Q: The target is a TcmI family type II polyketide cyclase from Streptomyces.

Its sequence is: MEYQALMIRTIDPRHMDDVARIFAEHDRTTDLPRRIGVRRRELFEFHGLYLHLVESDVPFMDRLLEARKDPQFIEVDRKLDAFLRPYRDDTPTMAESRARSFYTWTG

The starting minibinder is: SEEAAVAAEEAAVDIIDVLDAVAKDLSPKRRRSGERFLNRVIREQGVSDEHVRRLKAIFDRVVRNSELSDDDRAAIRRILAENAAQ

Predicted structure:
């Protein structure tokens, strides 16, 4: 997909199933990801790093920012805060946790 | 170009996100990290001196008033779009 965002946080690996359940419930029971334009979500863990990839066919960052006001977003974010921490203590926002893309190749 | 316009919009969204957080937490640590983030985006987007002054004025107003207004949000989007079109 043409548009991507990759967010980096930390996780104790023992909590991977808890985080997966939170997203599975959110993604199954709400239409919020579809309303933002998110078509695909993948979660990765690597030595305590939490990597959250979202993908879309359209630019979606404006709708993602607006979604922070949505009760469904606030609820899922609150649940995740029990298990996830910022990568650094000065990166608490989504923008500050978002990885910078610096090379793309399409075959 | 379309790629530049998309990058400018994403940068504006990022700045808005961080400045909203600064408005809600005016601690010296949050203000320093917010300013550092703003300076990083300025560098990455090649923001002209005129547009830098306008962005810094918004940052200063946010700190002074503890608020990121709808007018500030619109101004940030406009500044980055104008810079990308130059």
């Amino acid at each position: 997909m043409e548009y991507q965002a990759l967010m980096i946080r930390t996780i104790d690996p023992r909590h991977m199933d808890d985080v997966a359940r939170i997203f599975a419930e959110h993604d199954r029971t709400t239409d919020l990801p579809r309303r933002i334009g998110v078509r695909r979500r993948e979660l990765f863990e690597f030595h305590g790093l939490y990597l959250h990839l979202v993908e879309s066919d359209v630019p979606f960052m404006d709708r993602l920012l607006e979604a922070r006001k949505d009760p469904q977003f606030i609820e899922v974010d609150r649940k995740l805060d029990a298990f996830l921490r910022p990568y650094r203590d000065d990166t608490p926002t989504m923008a500050e946790s978002r990885a910078r893309s610096f090379y793309t190749w399409t075959g | 170009s379309e790629e530049a316009a998309v990058a400018a919009e994403e940068a504006a969204v990022d700045i808005i996100d961080v400045l909203d957080a600064v408005a809600k937490d005016l601690s010296p640590k949050r203000r320093r990290s917010g300013e550092r983030f703003l300076n990083r985006v300025i560098r990455e987007q090649g923001v002209s001196d005129e547009h830098v002054r306008r962005l810094k004025a918004i940052f200063d107003r946010v700190v002074r008033n503890s608020e990121l207004s709808d007018d500030d949000r619109a101004a940030i989007r406009r500044i980055l779009a104008e810079n990308a079109a130059q």

A: All the structures and binding changes discussed here come from computer predictions rather than laboratory measurements.

Q: What does F37I do in the binder's second helix?

A: Predicted binding is essentially unchanged, so the starting design stays. F37 packs against the target's A95 and E96, while the smaller isoleucine reaches only E96. The binder's R30 loses its salt bridge to E96, but its S33 gains a hydrogen bond there, and such trades may even out.

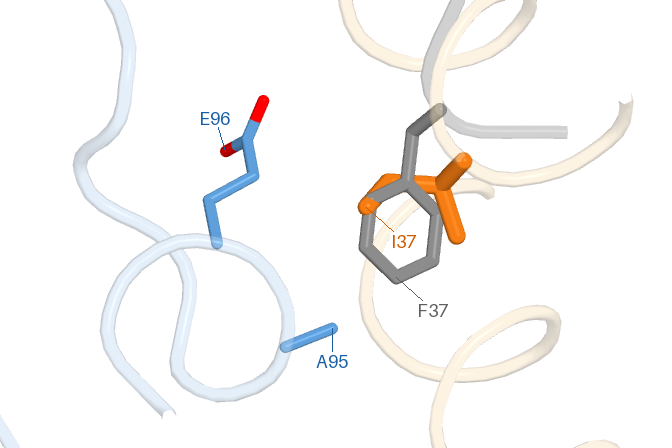
F37I beside the target's A95 and E96, with the old side chain in gray, the new one in orange and target residues in blue. The close-ups each come from a single predicted structure, whose polar contacts are dashed; only those that persist from model to model count as bonds in the text.

Q: How about D17L/R30K?

A: This variant is predicted to bind far worse and is dropped. In the first helix, D17 packs on the target's L65 and A95, pairs with R68 and hydrogen-bonds to the backbone of M94 and A95. The binder's R30 pairs with the target's E96. Leucine cannot make those polar bonds, and lysine is shorter than arginine, but the variant has no reliable pose to show which matters.

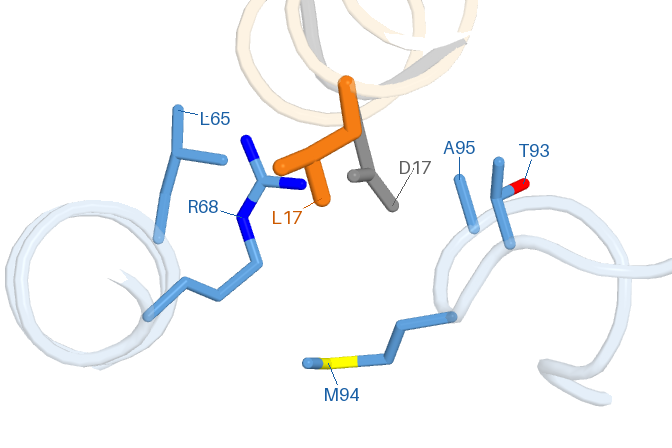
D17L, overlaid on the earlier design's pose, with the target's L65, R68, M94 and A95.

Q: What happens with E9T/A23G/S33A?

A: The modelled interface improves, making this the best design so far. E9 sits close to the target's D62, so a neutral threonine plausibly relieves repulsion between like charges. A33 packs on the target's D90, which serine only grazes, and position 23 has no steady contact either way. The gain cannot be assigned to any one mutation.

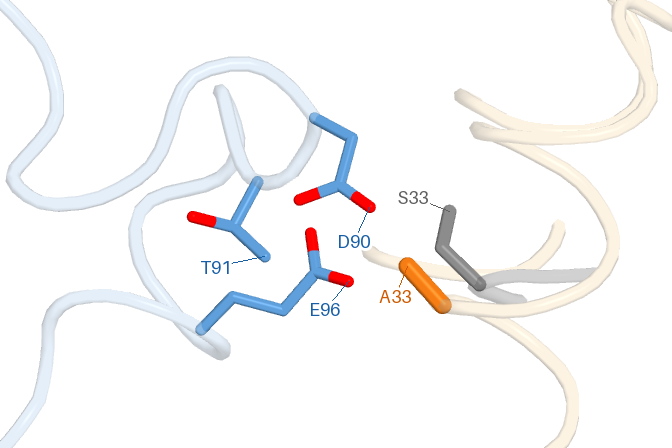
S33A with the target's D90, T91 and E96.

Q: And E10D/D17M?

A: Predicted binding is stronger, and both mutations are carried forward. Position 10 packs on the target's M61 with either acid. M17 gives up aspartate's salt bridge and backbone hydrogen bonds, and instead lies against the target's L65, R68, M94 and A95. A long, flexible, nonpolar chain may fit this patch in a way that branched leucine does not, though neither replacement is tested alone.

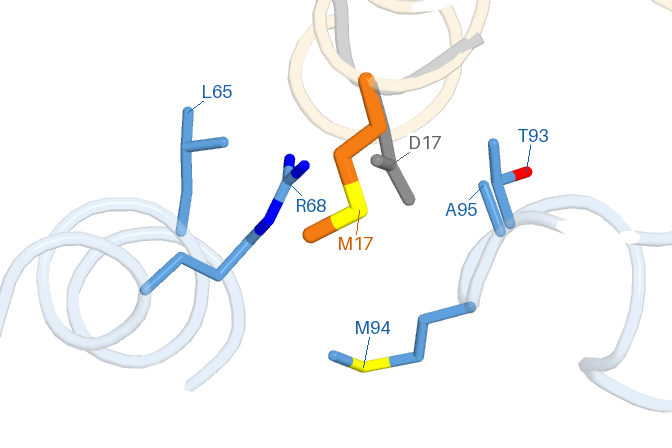
D17M among the target's L65, R68, T93, M94 and A95.

Q: What comes of D10N/E44Q/R73A?

A: The calculation shows no real preference, so the best design so far stands. N10 packs on the target's M61 just as aspartate does. Q44, in the second helix, still rests on the target's R100 but loses glutamate's salt bridge, while position 73 makes no lasting target contact. None of these charges appears essential.

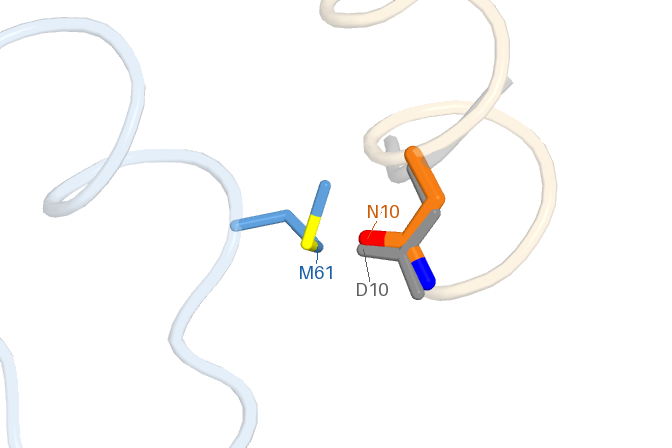
D10N next to the target's M61.

Q: What about R77F, in the fourth helix?

A: It is strongly disfavored by the calculation and is not kept. R77 forms a salt bridge with the target's D62, and with phenylalanine the binder has no dependable placement. Since this mutation comes alone, it suggests that the acid needs a positive partner, or that a bulky ring fits poorly here.

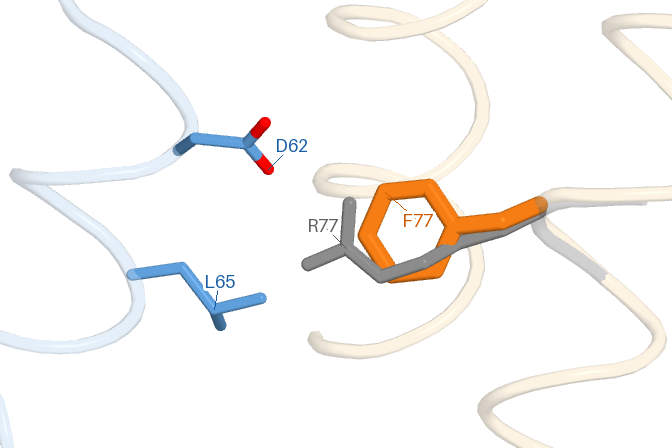
R77F, overlaid on the earlier design's pose, with the target's D62 and L65.

Q: How does R30A/F37A fare?

A: Predicted binding is much weaker, with no trustworthy pose, and the pair is discarded. R30 packs on the target's P92 and pairs with E96, while F37 covers A95 and E96. Alanines are too short to replace these contacts, so the second helix probably loses much of its hold.

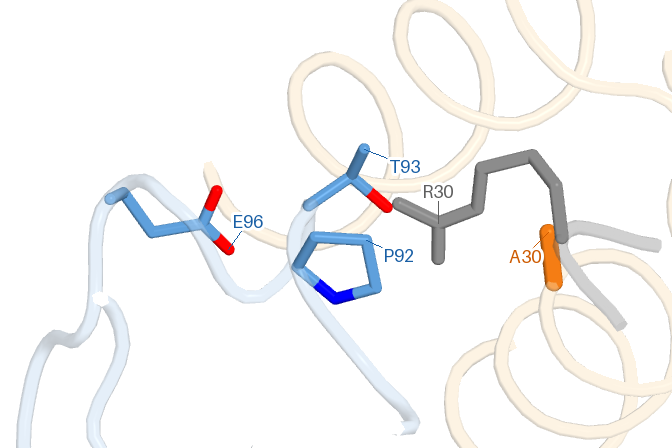
R30A with the target's P92, T93 and E96.

Q: What is the effect of V6T/V18I/G34K?

A: The modelled interface deteriorates sharply, so none is retained. T6 keeps valine's contact with the target's Y3 but loses P59. V18 packs on the target's E96, whereas I18 only brushes A95. K34 adds a long chain where glycine lies near E96, yet gains only glancing contacts. The binder's K29 and R30 also lose their salt bridges to the target's D89 and E96, so added bulk may be displacing the second helix.

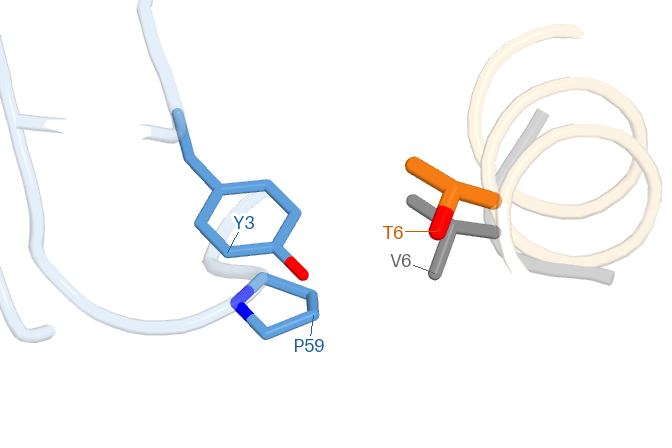
V6T beside the target's Y3 and P59.

Q: And D20E/E44Q?

A: This pair is predicted to boost binding and joins the best design so far. D20 hardly reaches the target's R68, but glutamate, one carbon longer, forms a salt bridge with it. Q44 again packs on the target's R100 without a salt bridge. E44Q also appears in an earlier variant with no net effect, which points toward D20E without isolating it.

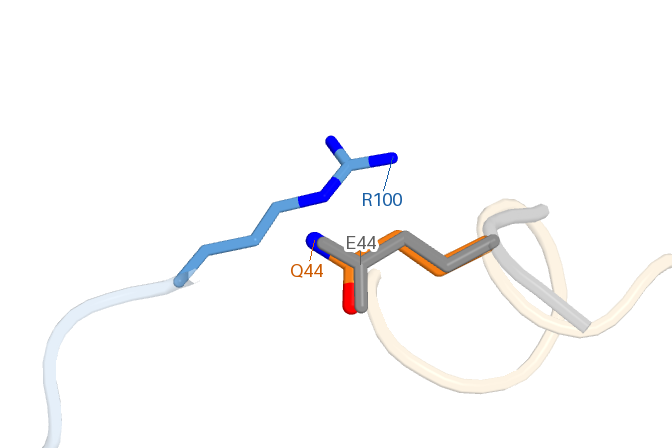
E44Q against the target's R100.

Q: What does F37L do?

A: It is predicted to diminish binding, so phenylalanine stays. The ring packs on the target's A95 and E96, which leucine only skims. Isoleucine, tolerated in the starting design, keeps its packing on E96, so maintaining that contact may matter more than having an aromatic ring.

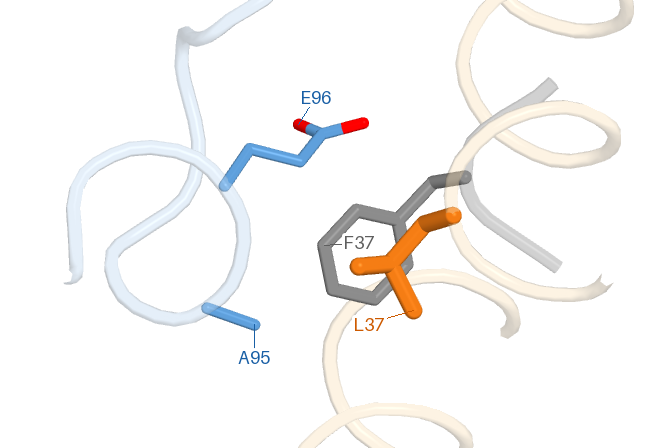
F37L with the target's A95 and E96.

Q: How about A21S, in the first helix?

A: The calculation favors it, and it is carried forward. Alanine lightly touches the target's T93, and serine lightly touches both P92 and T93. A small hydroxyl may suit the edge of this loop, but such faint contacts do not really explain the gain.

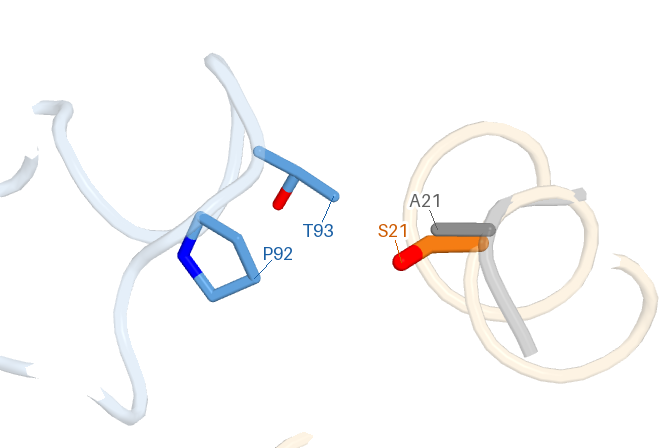
A21S near the target's P92 and T93.

Q: What happens with I16P/G34L/R77E?

A: The variant is predicted to bind far worse and is set aside, with no convincing pose. I16 packs on the target's L65, and proline is likely to disrupt the first helix. Leucine adds bulk near the target's E96, while E77 replaces the positive partner of the target's D62 with a like charge. Any of these could be responsible.

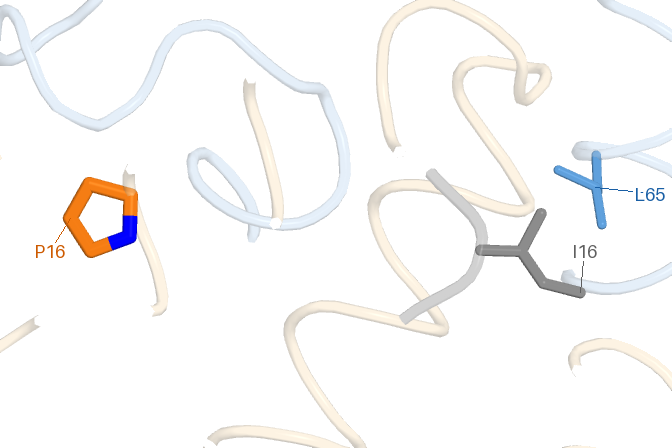
I16P, overlaid on the earlier design's pose, with the target's L65.

Q: What about V13W/R30N/G34H?

A: Predicted binding is far weaker, so the best design so far remains. V13 nestles against the target's M61, D62 and L65, where tryptophan may be too large. Asparagine cannot reproduce R30's salt bridge to the target's E96, and histidine may crowd that same residue. No reliable pose emerges to separate these possibilities.

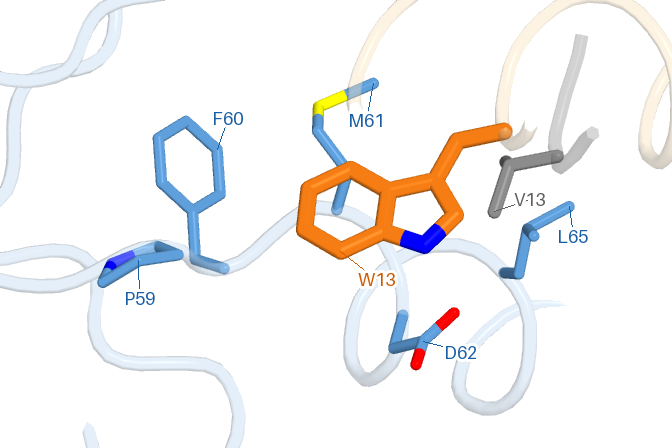
V13W among the target's P59, F60, M61, D62 and L65.

Q: How does V6I/A33I/R77K fare?

A: Predicted binding holds about level, and the variant is not adopted. I6 adds the target's Y3 to valine's contact with P59, and I33 packs on the target's D90 as alanine does, although the binder's R30 loses touch with the target's P92. K77 preserves the salt bridge to the target's D62, consistent with positive charge being what that position needs.

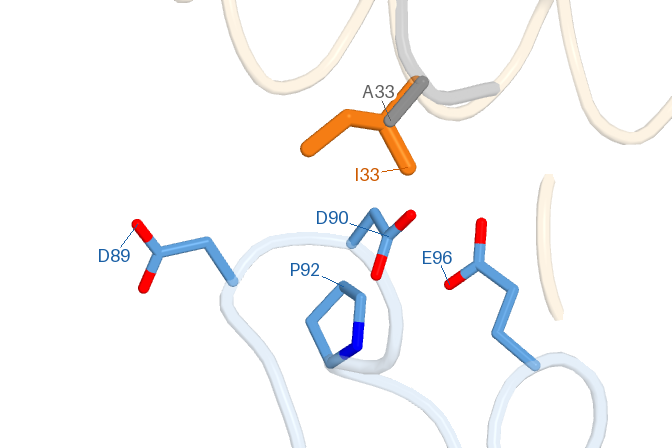
A33I with the target's D89, D90, P92 and E96.

Q: And V18A/K29M?

A: These mutations are heavily disfavored by the calculation and are left out. Shrinking V18 leaves only a slight touch where valine packs on the target's E96. Uncharged methionine loses K29's salt bridge and most of its contact with the target's D89. Either loss, or both, could account for the drop.

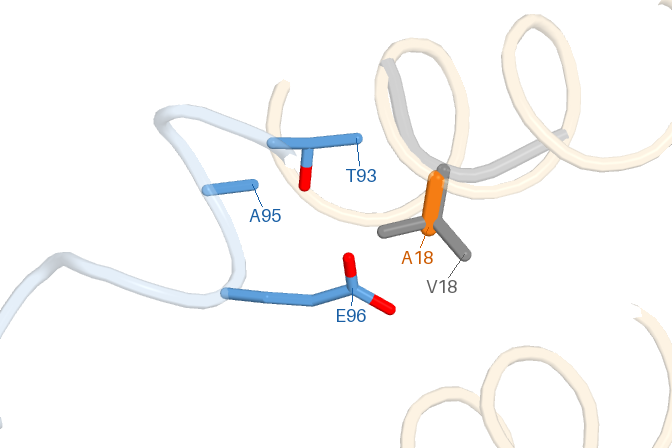
V18A near the target's T93, A95 and E96.

Q: What comes of I16M/E20R?

A: The modelled interface deteriorates greatly, and neither mutation is kept. I16 packs on the target's L65, and E20 pairs with its R68. Arginine would put positive charge against positive charge, a plausible cause, but with no dependable pose the methionine cannot be ruled out.

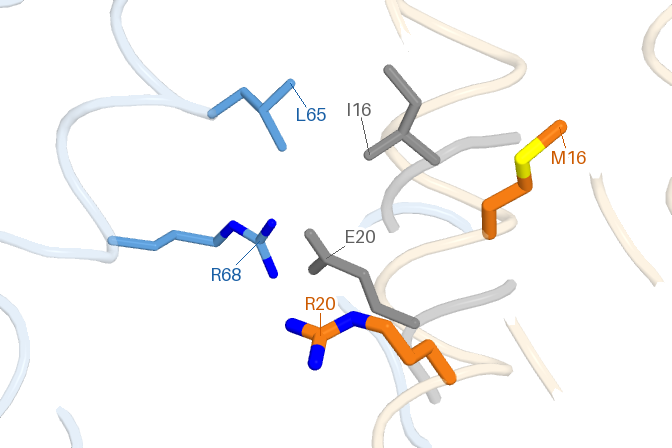
E20R and I16M, overlaid on the earlier design's pose, with the target's L65 and R68.

Q: Which design is best overall?

A: The one carrying E9T/E10D/D17M/D20E/A21S/A23G/S33A/E44Q. It is predicted to bind far better than the start, with a confidently modelled interface.

Its sequence is: SEEAAVAATDAAVDIIMVLESVGKDLSPKRRRAGERFLNRVIRQQGVSDEHVRRLKAIFDRVVRNSELSDDDRAAIRRILAENAAQ

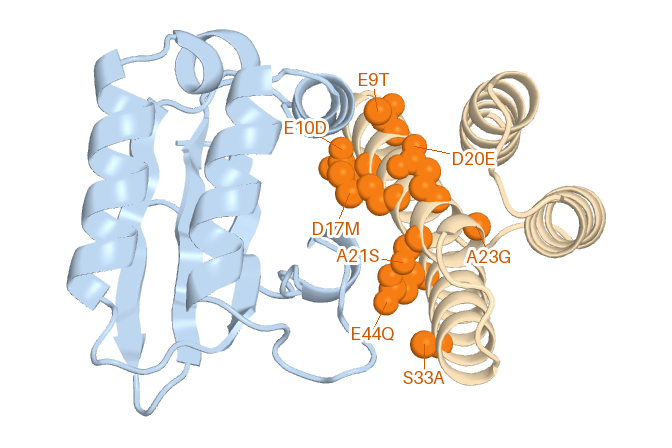
The whole final complex, with the target in pale blue, the binder in pale orange and side chains that differ from the start as orange spheres.

Q: What does this target want from a binder?

A: The predictions favor a largely nonpolar face on the binder's first helix: V13, I16 and M17 around the target's L65, with V18 against its E96. On the second helix, they favor F37 over the target's A95 and E96. Small residues do well at binder positions 21 and 33, although 33 also appears to accept isoleucine.

Matched charges surround this packing. The binder's D14 and E20 meet the target's R98 and R68, while its K29, R30, R36 and R77 meet the target's D89, E96, D90 and D62, respectively. D14 and R36 are never varied, so their importance is untested. Lysine seems able to serve at binder position 77, and neutral side chains suit 9 and 44.

The clearest things to avoid are leucine at binder position 37 and phenylalanine at 77. Evidence from combined mutations also argues against replacing the binder's K29, R30 or V18, adding bulk at 13 or 34, putting proline in the first helix, or facing a target charge with one of the same sign.